# Designing a minibinder against a YozE SAM-like protein

The target is a YozE SAM-like domain-containing protein from Vagococcus.

Target sequence: MRSFYDYILSQRQARIDTARSRLCEAIAQDSQFPKHDSSYHRISSYLEDYGDYVETMDVFDLLWEDYLIATKQTDSKY

Starting binder sequence: SIYRELLPIVAKIVAALSKEVKGLKAQIKEVGKLVSKGSPIYQYLARKREIVKNISIGFRHLRPTLQLRIMEEEARQ

In silico complex, binder last:
């Protein structure tokens, strides 16, 4: 199962200026991000504490939902 | 479905908890201008923020799960 950080790198859209793409880019450039973690709780806690670049946690949650869907297609039946 | 009924309830809980966490962060910042980080009032607010943050994260974790369940139900139909 790929990490959330690796998923974020795959979702970068430099030409698109949306809340989603801005968060992906900001996470990709955060050198302190827990790059090998796949725990929603730990990543969410990190962003609450150190993610000054996060406009709202709602954007993160939507991105996490996309990550879960992508991971579920990889790890389970349809 | 029950998932569609639960989602807005959980969203409302999350909104309230998120507002409280942000308010506590602001209170900690203001109190920190007046007292040291070792003071009882500062420590109380910091501990309270940590607790509310962890509860909020728990409810927020539920939202993607509910959304995934709803999508699975709709795909089955």
């Amino acid at each position: 199962m790929r990490s959330f950080y690796d998923y974020i790198l795959s979702q970068r859209q430099a030409r698109i200026d949306t809340a989603r793409s801005r968060l992906c880019e900001a996470i990709a450039q955060d050198s302190q991000f827990p790059k090998h973690d796949s725990s929603y709780h730990r990543i969410s806690s990190y962003l609450e504490d150190y993610g000054d670049y996060v406009e709202t946690m709602d954007v993160f949650d939507l991105l996490w939902e996309d990550y879960l869907i992508a991971t579920k297609q990889t790890d389970s039946k349809y | 479905s029950i998932y569609r009924e639960l989602l807005p309830i959980v969203a409302k809980i999350v909104a309230a908890l998120s507002k409280e966490v942000k308010g506590l962060k602001a209170q900690i910042k203001e109190v920190g201008k007046l007292v040291s980080k070792g003071s009882p009032i500062y420590q109380y607010l910091a501990r309270k923020r940590e607790i509310v943050k962890n509860i909020s994260i728990g409810f927020r974790h539920l939202r993607p799960t509910l959304q995934l369940r709803i999508m699975e139900e709709e795909a089955r139909q």

All structures and effects on binding described here come from a structure prediction model, and none from an experiment.

## 1. N54A

Binder N54, in the second helix, lies against target H41 and hydrogen-bonds to it. With alanine here, the variant is far inferior to the starting design by the score, and the model cannot place it reliably on the target. Trimming the side chain to a methyl group probably removes a hold on H41 without supplying another. The starting design remains the parent.

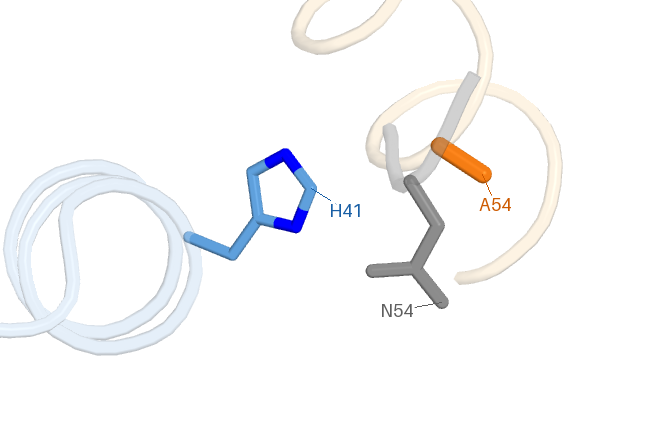
N54A is shown beside target H41, with the old side chain gray, the new one orange and the target residue blue. In every panel, a dashed line is a polar contact in that particular model; the description keeps to bonds found in a majority of the models.

## 2. L68F

Binder L68, farther along the same helix, has no consistent partner on the target. Phenylalanine leaves the variant about level with the parent by the score. The ring only grazes target T74, so the extra bulk probably buries little surface. The swap is not kept.

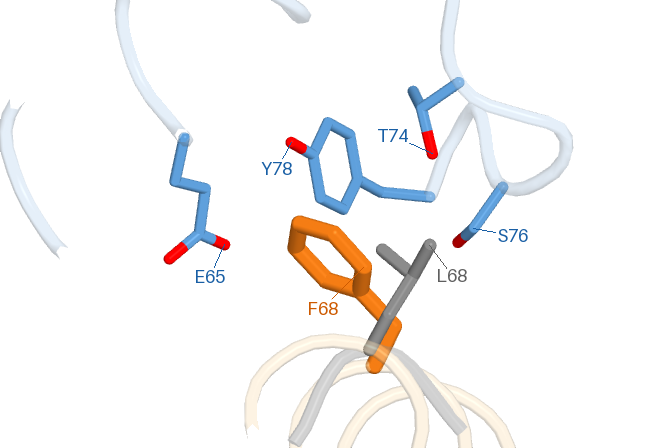
L68F is shown with target E65, T74, S76 and Y78, with the old binder overlaid on the new pose.

## 3. I57D

Binder I57, also in the second helix, nestles among target Y40, H41, S44 and S45. By the score, aspartate is far inferior. No dependable complex emerges, plausibly because the swap removes hydrophobic packing and puts a charge where water has limited access.

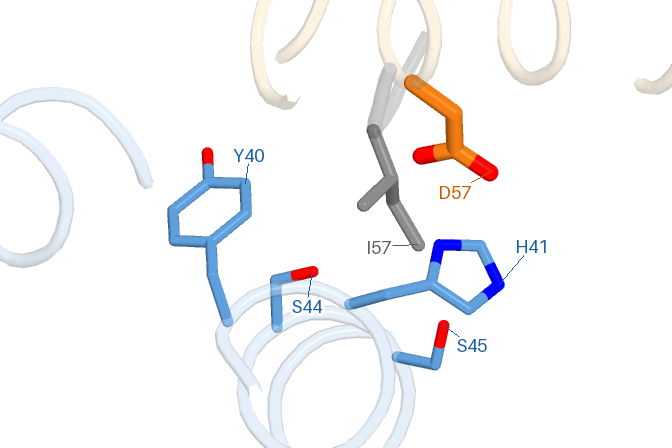
I57D is shown among target Y40, H41, S44 and S45.

## 4. R60K

One turn onward, binder R60 hydrogen-bonds to target Y40 and S44, forms salt bridges with target E48 and D61, and rests on target M57. The lysine variant is far inferior by the score, and its position on the target is uncertain. Lysine keeps the positive charge, but its single amino group probably cannot span the partners that arginine's broad guanidinium group reaches.

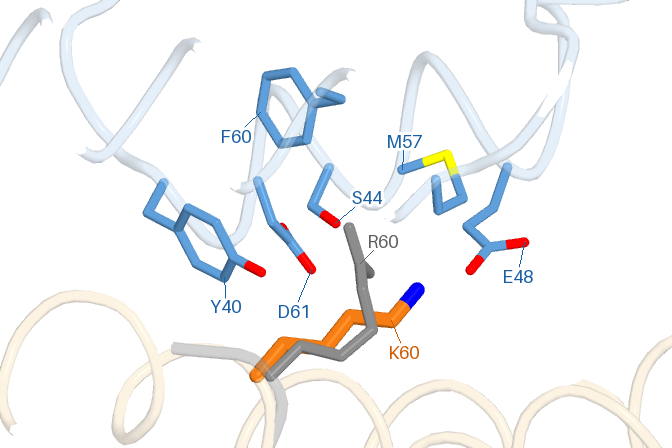
R60K is overlaid on the parent's pose, with target Y40, S44, E48, M57, F60 and D61.

## 5. N54K/R63L

Binder N54 touches target H41, while binder R63, later in the second helix, forms salt bridges with target D58 and D61. The double swap proves far inferior by the score and gives no trustworthy pose. Leucine cannot pair with the aspartates, and lysine may fit poorly beside the histidine. Either change could be responsible.

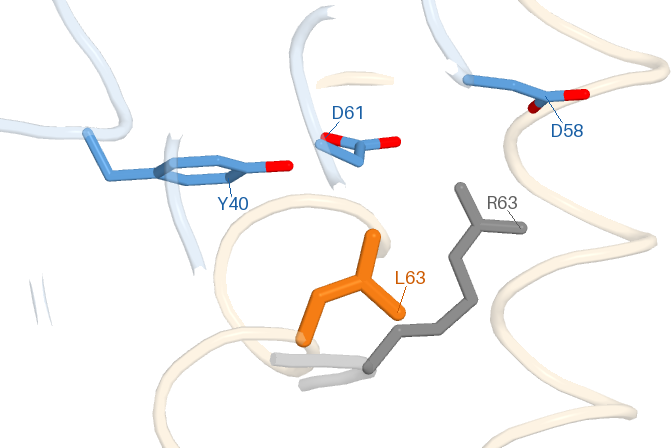
R63L is shown with target Y40, D58 and D61.

## 6. R60A/R69H

Binder R60 links target E48 and D61 and their neighbors, whereas binder R69, toward the end of the helix, makes no lasting contact. This variant is far inferior to the parent by the score. The model finds no convincing arrangement for it. Loss of the R60 network is the likelier cause, given the lysine result, although neither swap is tested alone.

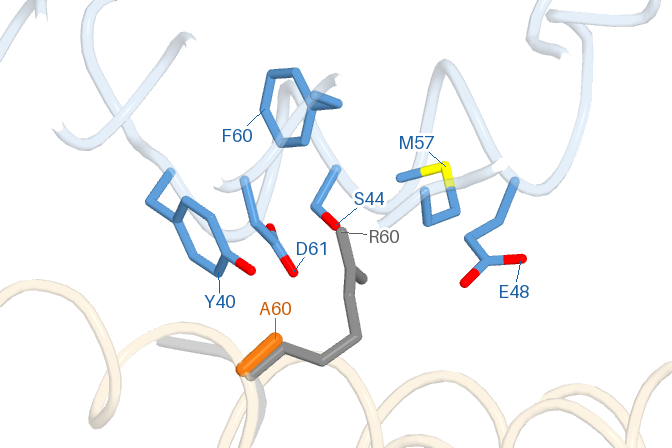
R60A is overlaid on the parent's pose, with target Y40, S44, E48, M57, F60 and D61.

## 7. R49Y/H61D

In the second helix, binder R49 hydrogen-bonds to the backbone of target E48 and forms a salt bridge with target D49. Binder H61 leans on target Y40. Together the swaps are far superior by the score, and this variant becomes the parent.

Binder Y49 hydrogen-bonds to the backbones of target E48 and D49 and to the D49 side chain. Binder D61 stays against target Y40 and adds a hydrogen bond to target H41. Elsewhere, K25 in the binder's first helix gains a hydrogen bond to the target E48 backbone, while binder K53 stops packing against target D49 and binder N54 loses its bond to target H41.

The aspartate may take over the hold on that histidine, while tyrosine may trade a salt bridge for well-aligned hydrogen bonds. Because the swaps arrive together, the gain cannot be assigned to either.

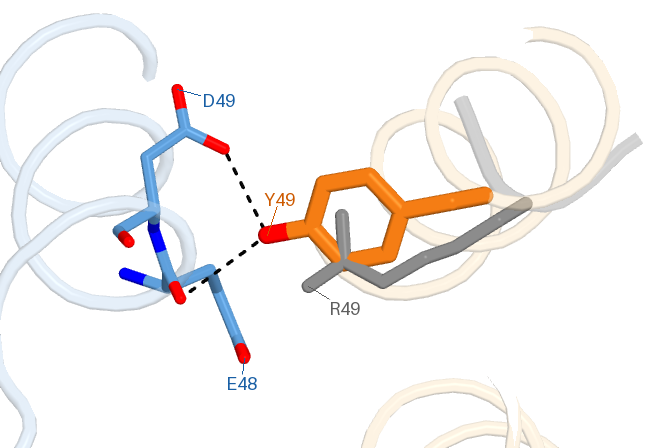
R49Y is shown beside target E48 and D49.

## 8. R60T

In the new parent, binder R60 still bridges target E48 and D61, hydrogen-bonds to target Y40 and lies against target M57. Threonine here is far inferior by the score, with no reliable placement. A short, neutral side chain presumably cannot reach the two acids or offset their charge.

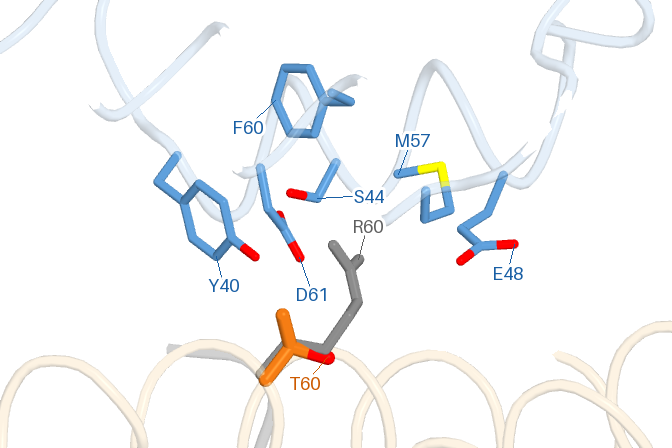
R60T is overlaid on the parent's pose, with target Y40, S44, E48, M57, F60 and D61.

## 9. K53L

Binder K53, a turn from Y49, runs along target S45 and E48, hydrogen-bonding to that serine and forming a salt bridge with target D49. By the score, the leucine variant is far inferior.

Leucine retains only the packing against target E48. Binder K25 and Y49 also lose their hydrogen bonds to the target D49 backbone, and K25 loses a salt bridge with target D52. Leucine can mimic lysine's hydrocarbon stem, but this acidic patch appears to need the charged tip too.

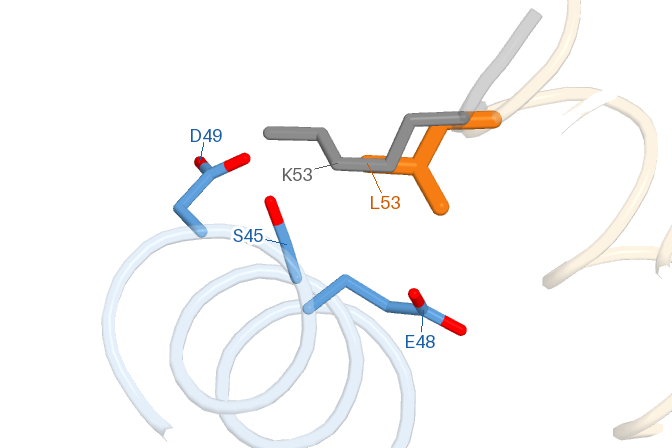
K53L is shown with target S45, E48 and D49.

## 10. R60Q

Glutamine replaces binder R60 between target E48 and D61. The result is far inferior to the parent by the score, and the model settles on no clear complex. Glutamine can donate hydrogen bonds but is shorter and uncharged, suggesting that polarity alone is insufficient here.

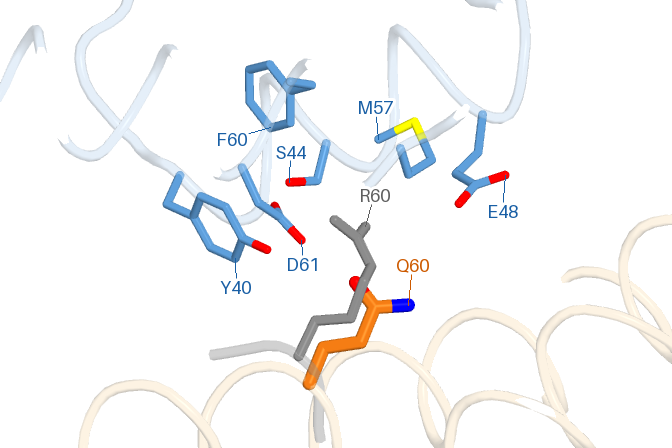
R60Q is overlaid on the parent's pose, with target Y40, S44, E48, M57, F60 and D61.

## 11. I57L

Binder I57, seated against target Y40, H41, S44 and S45, is swapped for its isomer. Leucine is far inferior by the score and leaves the docking uncertain. Size and hydrophobicity hardly change, so shape is the likely issue: isoleucine branches nearer the backbone and may fill this site in a way that neither leucine nor aspartate can.

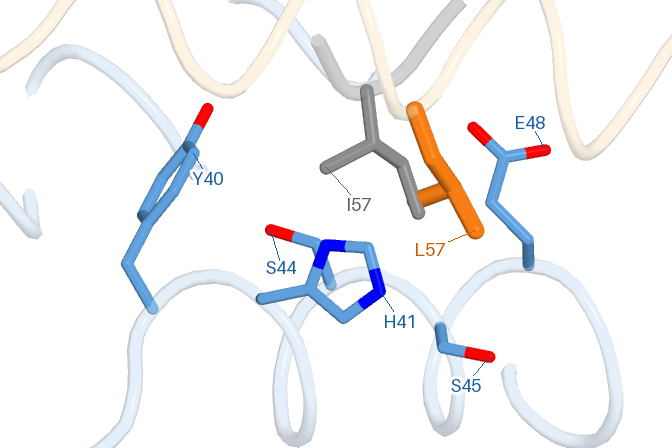
I57L is shown among target Y40, H41, S44, S45 and E48.

## 12. Y49H/R60F

Binder Y49 hydrogen-bonds to target E48 and D49, and binder R60 pairs with target E48 and D61. With both replaced, the variant is far inferior by the score and has no dependable pose. Phenylalanine offers neither arginine's charge nor its hydrogen bonds, which could explain the result. The histidine's share is unknown.

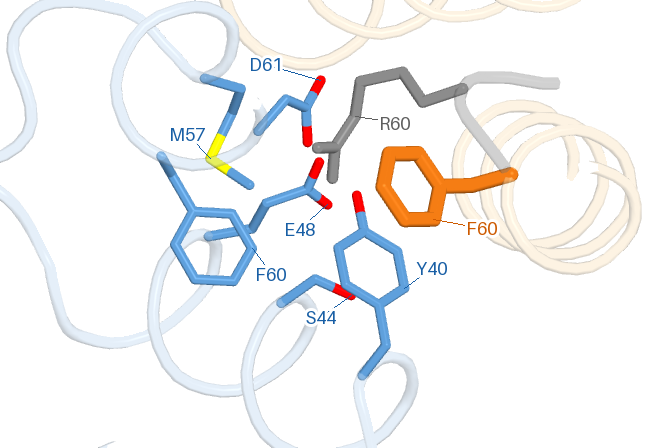
R60F is shown with target Y40, S44, E48, M57, F60 and D61.

## 13. D61E/R63E

Binder D61 touches target Y40 and hydrogen-bonds to target H41. Binder R63 forms a salt bridge with the target's own D61. This pair of swaps is inferior by the score, though the drop is more moderate than the earlier ones.

Binder E61 keeps the packing but loses the bond to target H41, which binder N54 again touches and hydrogen-bonds to. Binder E63 now puts a negative charge near target D61. Turning attraction into repulsion probably hurts, and the longer acid at position 61 may also contribute.

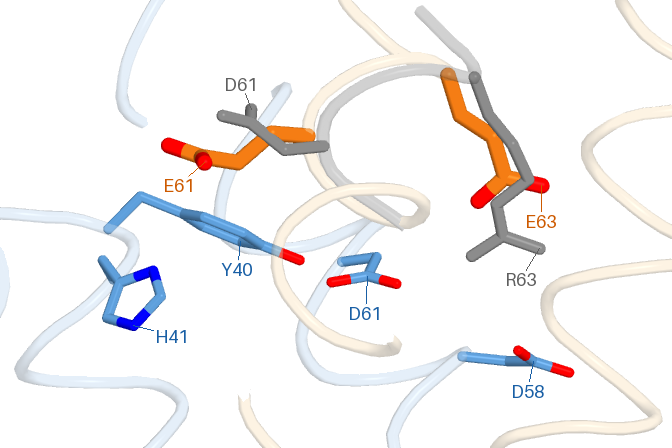
D61E/R63E is shown with target Y40, H41, D58 and D61.

## 14. Y49I

Binder Y49 bonds to the backbone of target E48 and to both backbone and side chain of target D49. Isoleucine makes the variant far inferior by the score, and the model cannot dock it with confidence. This single swap shows that the position matters in the prediction, probably because it calls for a long side chain with a hydrogen-bonding tip.

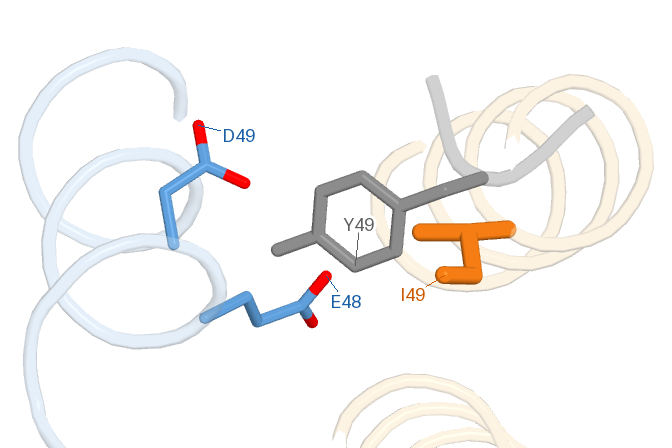
Y49I is shown beside target E48 and D49.

## 15. Y49H/E50L

Binder Y49 hydrogen-bonds to target E48 and D49, while binder E50 holds a like charge close to that aspartate. By the score, the combination is far inferior.

Binder H49 only brushes target D49, binder L50 finds no regular partner, and binder K25 loses its bond to the target D49 backbone. Histidine may be too short to stand in for tyrosine, outweighing any relief of charge repulsion, but the two effects are not separated.

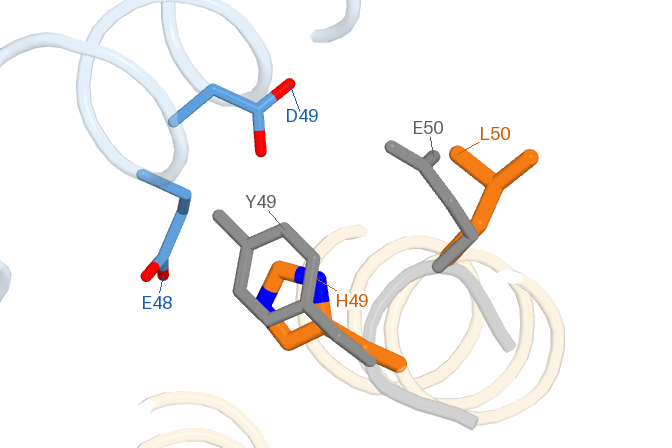
Y49H/E50L is shown beside target E48 and D49.

## 16. P64I

Binder P64 lies within the second helix and makes only glancing contact with target E65. The isoleucine variant is far superior by the score and becomes the parent.

Binder I64 packs against target Y40, D61, W64 and E65. One turn along, binder L68 now meets target L68 and I69. Binder K25 gains a salt bridge with target E48 and loses the one with target D52, and both K25 and Y49 of the binder give up their bonds to the target D49 backbone.

Isoleucine probably helps by covering the target's aromatic surface. Replacing proline also restores a backbone hydrogen-bond donor, which may steady the helix and let its later turns lie against the target.

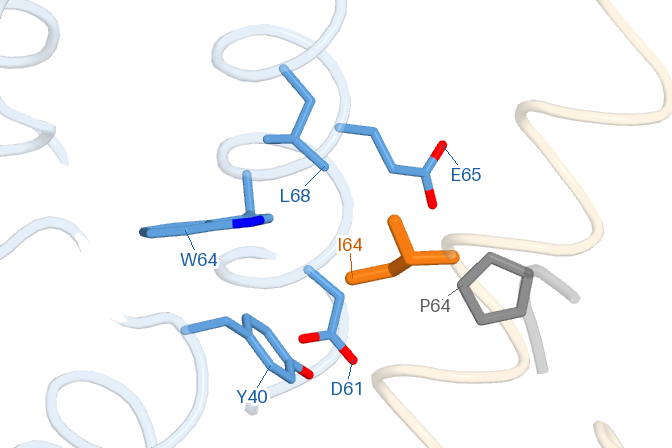
P64I is shown with target Y40, D61, W64, E65 and L68.

## 17. I57G/I64E

Binder I57 covers target Y40, H41, S44 and S45, and binder I64 covers target Y40, D61, W64 and E65. Swapping both gives a variant far inferior by the score, with no credible pose. Glycine removes a side chain and tends to loosen helices, while glutamate brings negative charge toward two target acids. Either could account for the loss, and neither is kept.

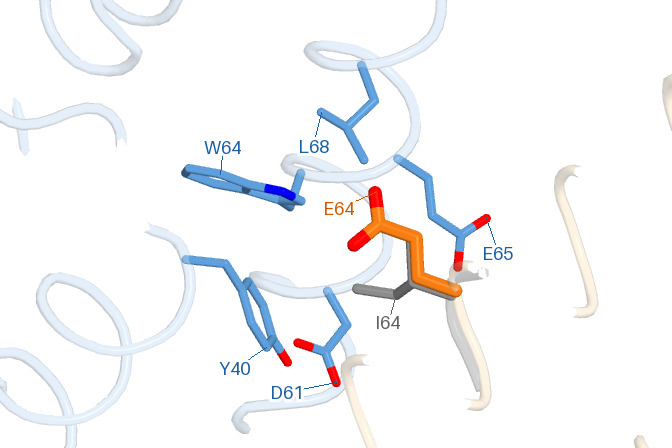
I64E is overlaid on the parent's pose, with target Y40, D61, W64, E65 and L68.

## The resulting design

The best design is variant 16, carrying R49Y/H61D/P64I. It is far superior to the start by the score, and its interface is predicted with confidence.

Final binder sequence: SIYRELLPIVAKIVAALSKEVKGLKAQIKEVGKLVSKGSPIYQYLARKYEIVKNISIGFRDLRITLQLRIMEEEARQ

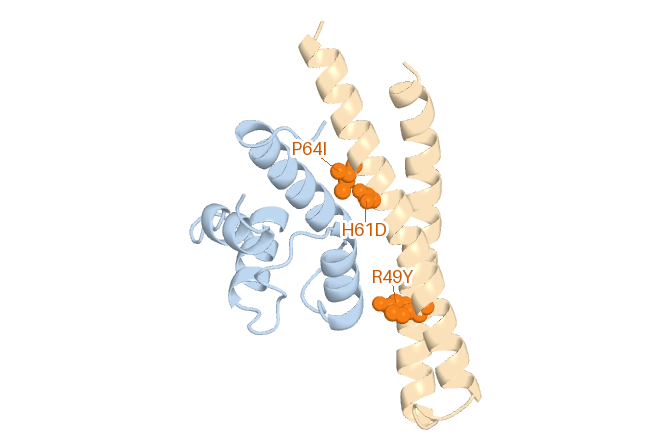
The whole final complex is shown with the target pale blue, the binder pale orange and the side chains that differ from the start as orange spheres.

## What this target wants from a binder

The predictions favor a helix that sets branched hydrophobic side chains around target Y40. Isoleucine is preferred at binder position 57, where even leucine fares poorly, and at position 64, where it also reaches target W64. Farther along, binder L68 and M71 meet target I69, binder R69 rests on target Y78, and binder E72 pairs with target K72, although the value of these contacts is not tested separately.

For the target's acids, the predictions favor long, positive side chains. Arginine at binder position 60 spans target E48 and D61, and no tested replacement matches it. Lysine at binder position 53 serves target S45 and D49. Arginine at binder position 63 suits target D58 and D61, though that evidence comes only from double swaps. Tyrosine at binder position 49 and aspartate at 61 are favored as a pair, offering hydrogen bonds to the target's E48 and D49 and to its H41, respectively.

Predicted binding suffers in variants that shorten these polar side chains, remove the positive charges at binder positions 53 and 60, or place acids at binder positions 57, 63 or 64, the last two seen only in combination. Proline at binder position 64 is also best avoided.